Interviewer: What is the target, and where does the binder sit?

Designer: It is a transposon-transfer assisting protein from Bacillota, or possibly one domain of it. The site is mostly helical, a hydrophobic patch bordered by charged side chains.

Interviewer: The target's sequence is: MEITKDEAMLIMIYSPGYRKGLISELEQMKSKLQSDETQLKSLTDEVLKKVHSMTDEEFKQLDLY

The starting design, a minibinder of 94 residues, is: SKEAKKAIENIAEAFKNFLMEYRDELLNDKELLQDFKRSLIRILLKPEDFLLSGGAEAFGGVAPSDVEAAKGFSDDDWADFRFALKKAFNEVLQ

Co-folded model of the target and the binder:
Amino acid sequence: MEITKDEAMLIMIYSPGYRKGLISELEQMKSKLQSDETQLKSLTDEVLKKVHSMTDEEFKQLDLY
Amino acid sequence: SKEAKKAIENIAEAFKNFLMEYRDELLNDKELLQDFKRSLIRILLKPEDFLLSGGAEAFGGVAPSDVEAAKGFSDDDWADFRFALKKAFNEVLQ
């Protein structure tokens, strides 16, 4: 799974260490975004798509550094 | 440059000290931690806007000369700055 440096940064800061937890944290953050925060919204949506499409094992294997 | 490397180290140390000071508050207030994480992401996406607007003063202990050195940062220096802040966050709060 290819992730960008910005996507890795988002995962690294928000992840509690497991896939479903990251999804929950990102959905909560996304619900609080203002309409003018389009860059962070787009980044968050892309990460959510990729994380939804991977298994828990693929998530654990991510190289975030 | 030696000036850029020293400035990055000094600012990252100030950020780490700030995180250590507020660690318990951040870990015991989920809403505050979420707000902080969002702020940190915004900083890391546009670090020059943050630093050159004086934002690092909030960390405490950042010398004006270190902020001034950031005006000469290369793209590699900005990448090093982002990495240093991310590292400090992970060491203290992750």

How do they meet?

Designer: Binder helices 2 and 6 cover the target's Met9, Leu10, Met12, Ile13 and Tyr14, with polar links to its Asp6, Glu25 and Lys32. Every structure and outcome here is a computational prediction, unconfirmed by experiment.

Interviewer: The first round is Leu40→Trp, in binder helix 2. What happens?

Designer: It is computed to be about neutral, so the start remains the working design. Leucine rests against target Ile13, while tryptophan only grazes it. The larger ring seems to offer nothing extra.

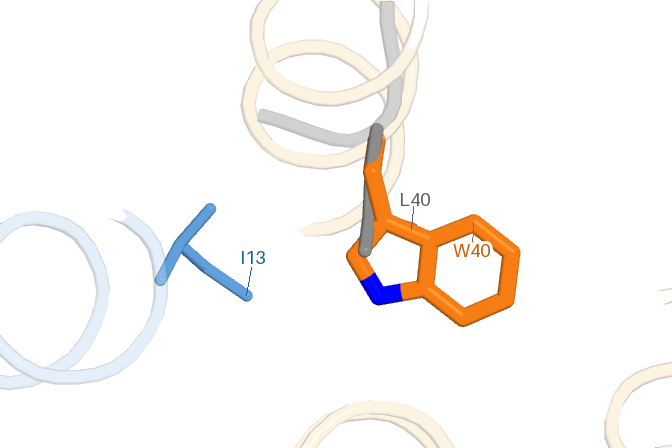
Binder Leu40→Trp is shown beside target Ile13, with the old side chain gray, the new one orange and the target blue. In every panel, a dashed line is a polar contact in that particular model; only those that persist from model to model count as bonds in the text.

Interviewer: What about Leu44→Arg/Lys86→Leu, one swap on each helix?

Designer: That pair is computed to be strongly unfavorable and is dropped. Binder Leu44 and Lys86 lie against target Met9 and Met12 respectively, but the variant cannot be placed reliably. A charge beside Met9 may be costly, though neither swap can be singled out.

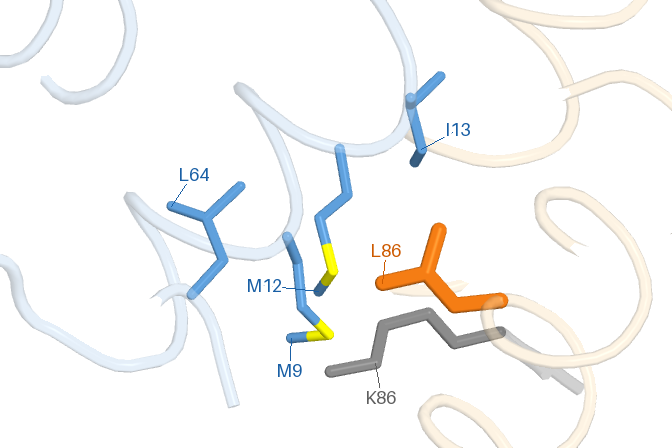
Binder Lys86→Leu is shown with target Met9, Met12, Ile13 and Leu64.

Interviewer: And Lys86→Arg alone, in helix 6?

Designer: It is computed to be strongly favorable and enters the working design. Arginine keeps the contact with target Met12 and also reaches Ile13, so its broad, flat tip may cover the patch better. On helix 2, binder Lys37 gains a salt bridge to target Glu25.

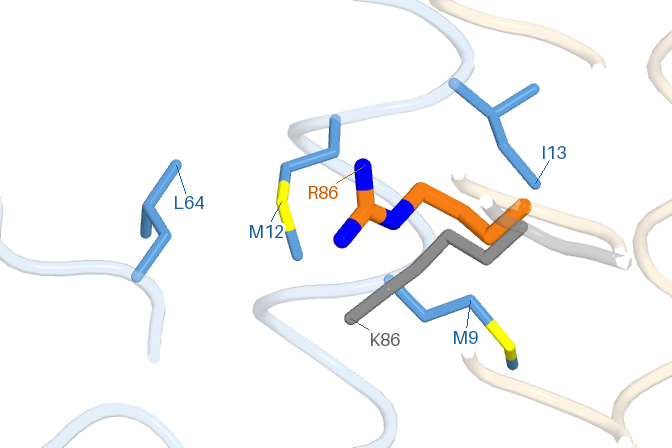
Binder Lys86→Arg is shown with target Met9, Met12, Ile13 and Leu64.

Interviewer: How does Lys30→Phe, in helix 2, fare?

Designer: The swap is computed to be strongly unfavorable, so lysine stays. Lysine has no stable partner on the target, whereas phenylalanine meets target Gln28. However, binder Lys37 loses its salt bridge and binder Arg38 leaves target Leu40. The new peripheral contact may come at the expense of how the helix sits.

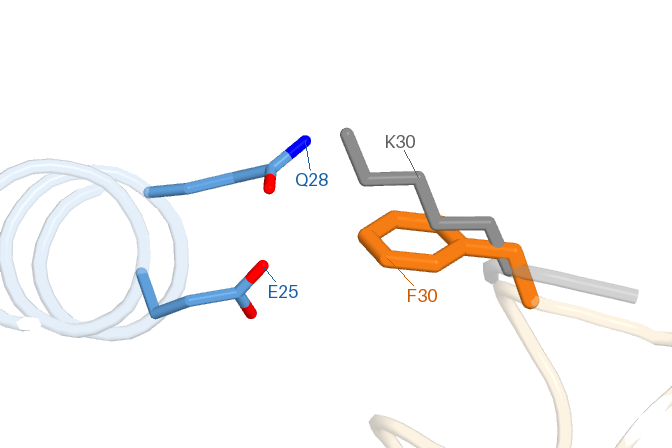
Binder Lys30→Phe is shown with target Glu25 and Gln28.

Interviewer: What does Gln34→Trp/Ile41→Ser do on that helix?

Designer: Together they are computed to be strongly unfavorable, and neither is kept. Tryptophan trades a hydrogen bond to target Glu25 for contact with Met29 and Lys32. Binder Ile41 nestles among target Met9, Leu10, Ile13 and Leu40, which small, polar serine hardly reaches. Losing that hydrophobic cover is a plausible cause, although the swaps are not separated and other contacts shift too.

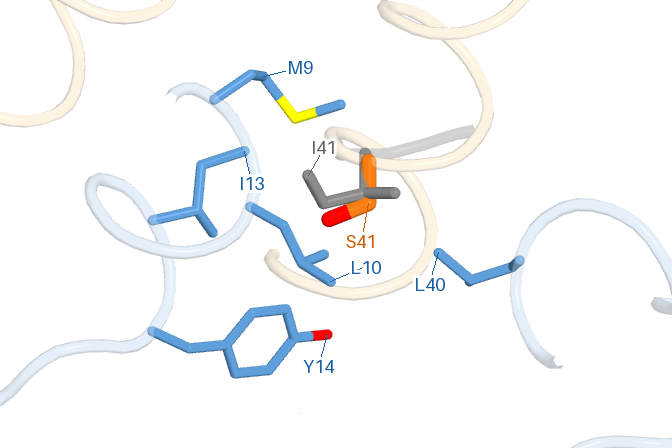
Binder Ile41→Ser is shown with target Met9, Leu10, Ile13, Tyr14 and Leu40.

Interviewer: And Lys30→Tyr/Lys37→Val, also in helix 2?

Designer: This round is computed to be strongly unfavorable, leaving the working design unchanged. Binder Lys30 has no lasting contact, while Lys37 lies along target Ile13 and Tyr14 and pairs with Glu25. Valine is shorter, uncharged and less suited to helices, but there is no dependable model of this complex to show which swap matters.

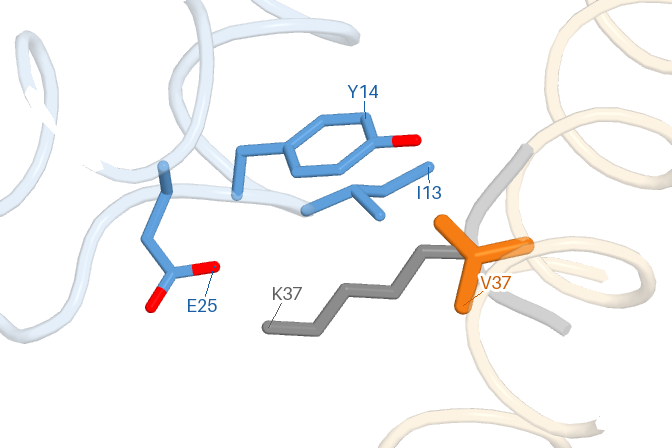
Binder Lys37→Val is shown with target Ile13, Tyr14 and Glu25.

Interviewer: What comes of Phe89→Met, in helix 6?

Designer: Methionine is computed to be strongly unfavorable, so phenylalanine stays. Both touch target Ile13. Elsewhere, the binder's Lys37 bridge disappears while contacts form with target Leu33 and Tyr65. A rigid ring may suit Ile13 better than a flexible chain, but the contacts do not clearly explain so large an effect.

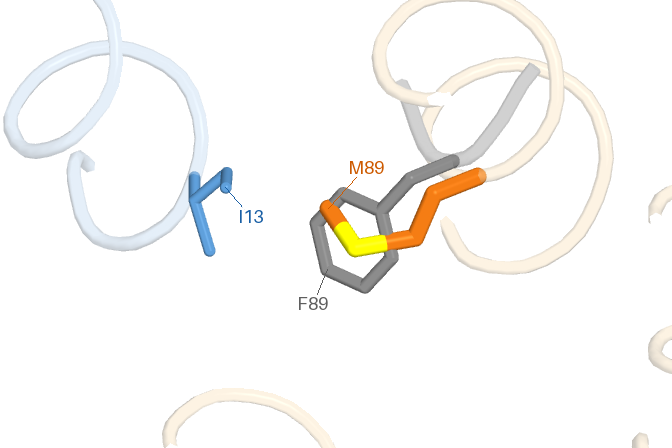
Binder Phe89→Met is shown with target Ile13.

Interviewer: Back on helix 2, how about Gln34→Val/Arg38→Met?

Designer: The combination is computed to be strongly unfavorable and is set aside. Binder Gln34 hydrogen-bonds to target Glu25, and binder Arg38 has a backbone hydrogen bond with target Tyr14 while touching Met29 and Leu40. Afterwards, valine meets target Lys32, and methionine meets Met29, Lys32 and Leu33. Nonpolar contact seems a poor substitute for polar links along this edge.

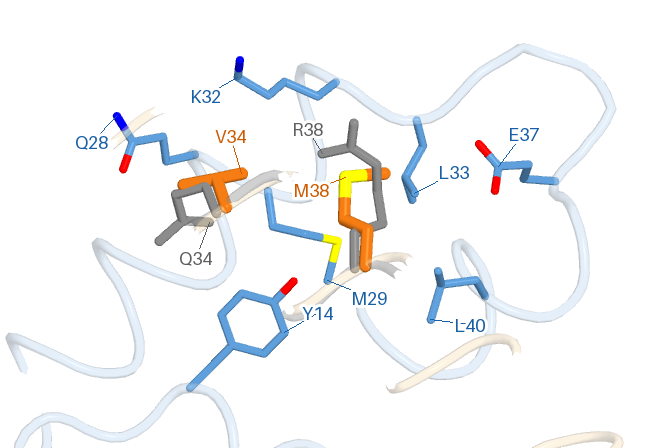
Binder Gln34→Val/Arg38→Met is shown with target Tyr14, Gln28, Met29, Lys32, Leu33, Glu37 and Leu40.

Interviewer: What happens with Lys37→Met/Arg86→Lys?

Designer: It is computed to be strongly unfavorable, so both are discarded. In the working design, these residues flank target Ile13 from the two helices, but the variant has no trustworthy placement. Returning to Lys86 undoes an earlier gain, and methionine cannot form a salt bridge with target Glu25, so both may contribute.

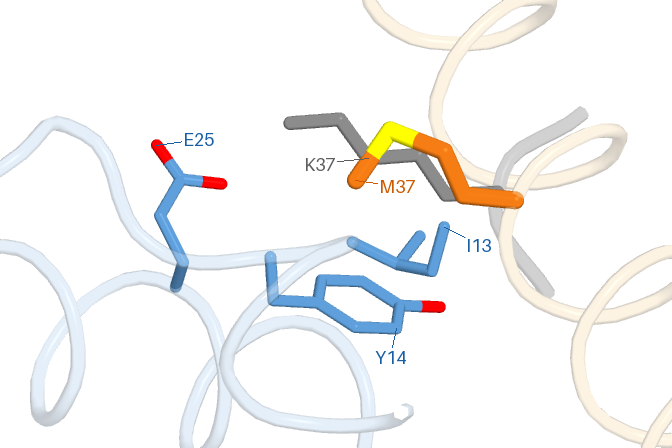
Binder Lys37→Met is shown with target Ile13, Tyr14 and Glu25.

Interviewer: And Arg82→Lys, in helix 6?

Designer: Though it keeps the charge, it is computed to be strongly unfavorable, and arginine stays. Lysine still pairs with target Asp6 but loses arginine's contact with Met9, and the binder's Lys37 bridge also goes. This suggests that the position needs shape as well as charge.

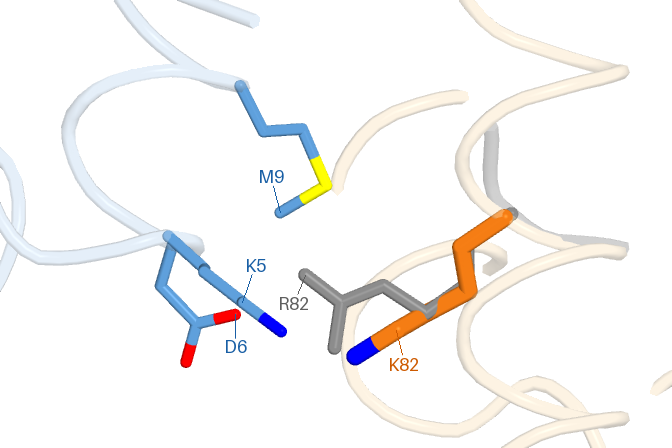
Binder Arg82→Lys is shown with target Lys5, Asp6 and Met9.

Interviewer: How does Ala79→Asp/Arg86→Val fare on the same helix?

Designer: The pair is computed to be favorable, and both join the working design. Alanine has no steady partner, whereas aspartate forms a salt bridge with target Lys5 and a backbone hydrogen bond with Tyr65. Valine keeps target Met12 and Ile13 and adds Met9, while binder Phe83 settles against target Met12 and Tyr65. These gains apparently outweigh some losses on helix 2, including the Lys37 bridge, though neither swap can take the credit alone.

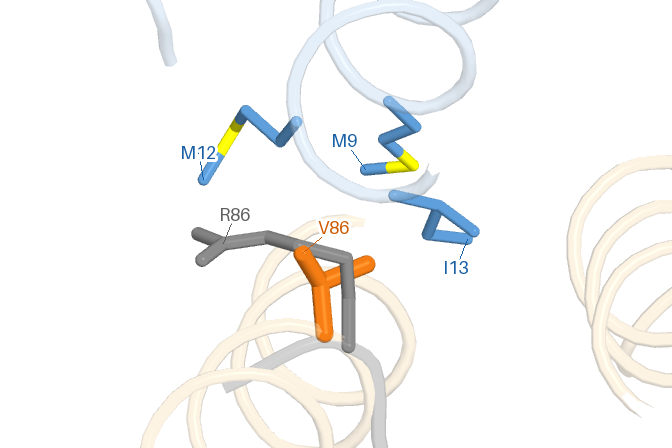
Binder Arg86→Val is shown with target Met9, Met12 and Ile13.

Interviewer: What about Asp79→Lys/Phe83→Asn, also in helix 6?

Designer: That is computed to be strongly unfavorable and is not kept. Neither new residue holds on to the target, so aspartate's links to target Lys5 and Tyr65 vanish, along with the ring's contacts with Met12 and Tyr65. Charge repulsion near Lys5 and lost hydrophobic cover are both plausible causes.

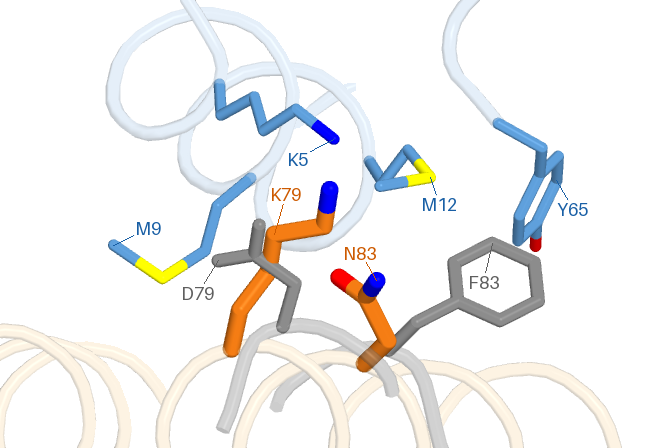
Binder Asp79→Lys/Phe83→Asn is shown with target Lys5, Met9, Met12 and Tyr65.

Interviewer: And Leu40→Pro/Phe83→Tyr in the binder?

Designer: Those swaps are computed to be unfavorable, so the working design stands. Proline gives up target Ile13 and may distort helix 2. Tyrosine keeps target Tyr65 but loses Met12. New contacts with target Glu25, Gln28 and Lys32 do not appear to compensate.

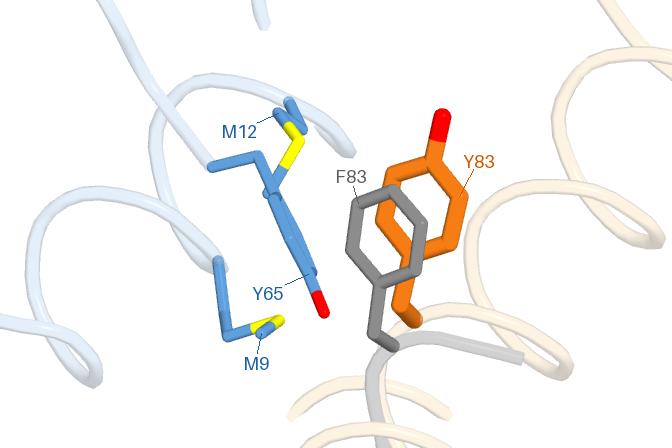
Binder Phe83→Tyr is shown with target Met9, Met12 and Tyr65.

Interviewer: What does Leu45→Asn/Phe83→Val do?

Designer: This pairing is computed to be strongly unfavorable and is dropped. Leu45, on binder helix 2, lies against target Asp6, Gln39 and Leu43, whereas asparagine only brushes Gln39 and Leu40. Valine loses the ring's contacts with target Met12 and Tyr65 and scarcely reaches Met9. Thinner packing on both helices probably accounts for the result.

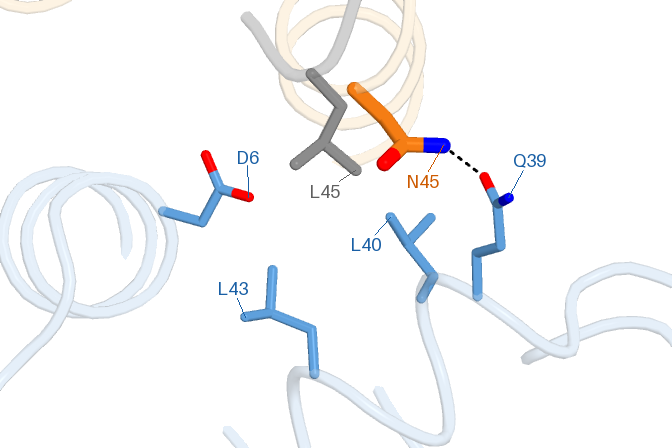
Binder Leu45→Asn is shown with target Asp6, Gln39, Leu40 and Leu43.

Interviewer: How about Arg82→Tyr?

Designer: Tyrosine is computed to be unfavorable, so arginine remains. The ring touches target Lys5, Asp6 and Met9, but a hydrogen bond replaces the salt bridge to Asp6. Nearby, binder Asp79 loses its packing with target Lys5, and binder Val86 leaves target Ile13. With the lysine result, this suggests that arginine's advantage is supplying both charge and contact with Met9.

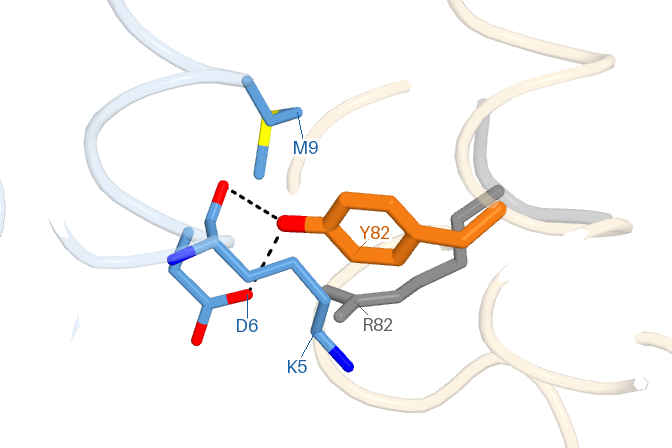
Binder Arg82→Tyr is shown with target Lys5, Asp6 and Met9.

Interviewer: What comes of Ile41→Met, in helix 2?

Designer: It is computed to be favorable and is carried forward. Methionine touches the same target residues as isoleucine does in the working design: Leu10, Ile13 and Leu40. Binder Leu45 also gains contact with target Leu40. An unbranched, flexible chain may fit this hydrophobic spot more comfortably, though the contacts alone say little about why.

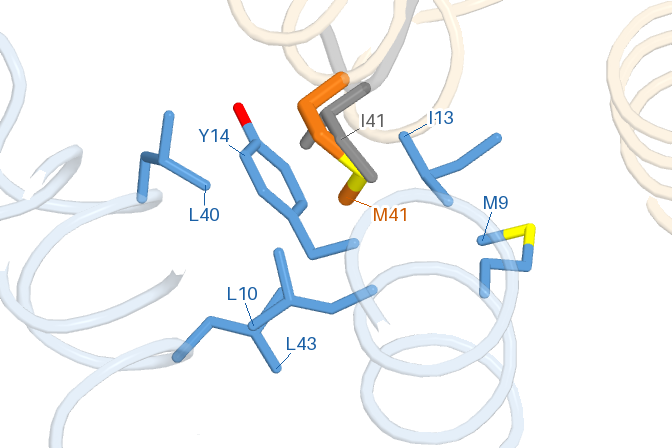
Binder Ile41→Met is shown with target Met9, Leu10, Ile13, Tyr14, Leu40 and Leu43.

Interviewer: And Lys37→Tyr, on the same helix?

Designer: That swap is computed to be unfavorable, and lysine stays. Both side chains rest on target Ile13 and Tyr14, but with tyrosine, binder Gln34 and Arg38 lose their hydrogen bonds to target Glu25 and Tyr14 respectively. The bulky ring may nudge its neighbors out of position.

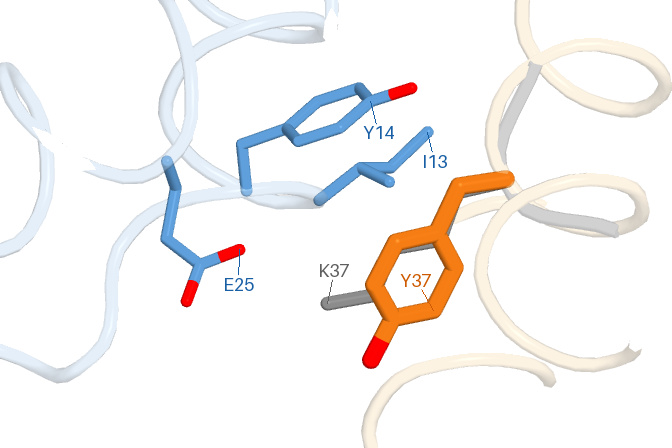
Binder Lys37→Tyr is shown with target Ile13, Tyr14 and Glu25.

Interviewer: Which variant ranks best overall?

Designer: The one carrying Ile41→Met/Ala79→Asp/Lys86→Val, with valine having replaced the interim arginine. Against the start it is computed to be strongly favorable, and its interface is predicted with confidence.

Its sequence is: SKEAKKAIENIAEAFKNFLMEYRDELLNDKELLQDFKRSLMRILLKPEDFLLSGGAEAFGGVAPSDVEAAKGFSDDDWDDFRFALVKAFNEVLQ

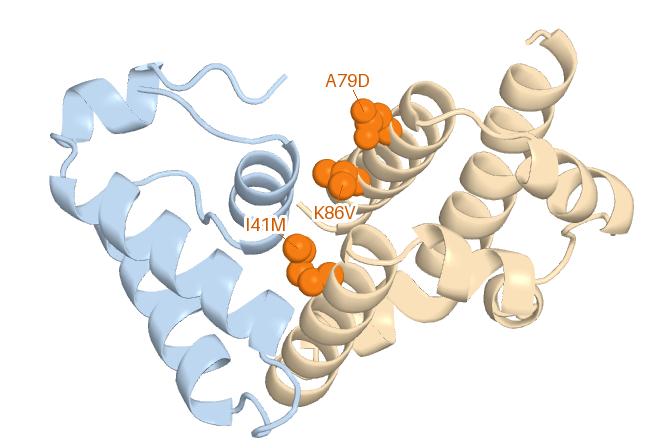
The whole final complex is shown with the target pale blue, the binder pale orange and the side chains that differ from the start as orange spheres.

Interviewer: So what does this target want from a binder?

Designer: The predictions favor hydrophobic cover from both helices. On binder helix 2, that means methionine at 41 against target Leu10, Ile13 and Leu40, supported by leucines at 44 and 45. On helix 6, it means phenylalanines at 83 and 89 over the target's Met9, Met12 and Ile13. At binder position 86, arginine ranks above lysine, and valine together with Asp79 ranks higher still.

Around that core, they favor complementary polar groups: binder Asp79 facing target Lys5, Arg82 facing target Asp6, and Gln34 facing target Glu25. The best design also keeps Lys37 and Arg38 beside target Tyr14, although it does without the salt bridge from Lys37.

They weigh against phenylalanine at binder position 30, tyrosine at 37, lysine or tyrosine at 82, and methionine at 89. Small polar residues at 41, 45 or 83, a positive charge at 79 and proline at 40 also look worth avoiding, though that evidence comes only from paired swaps.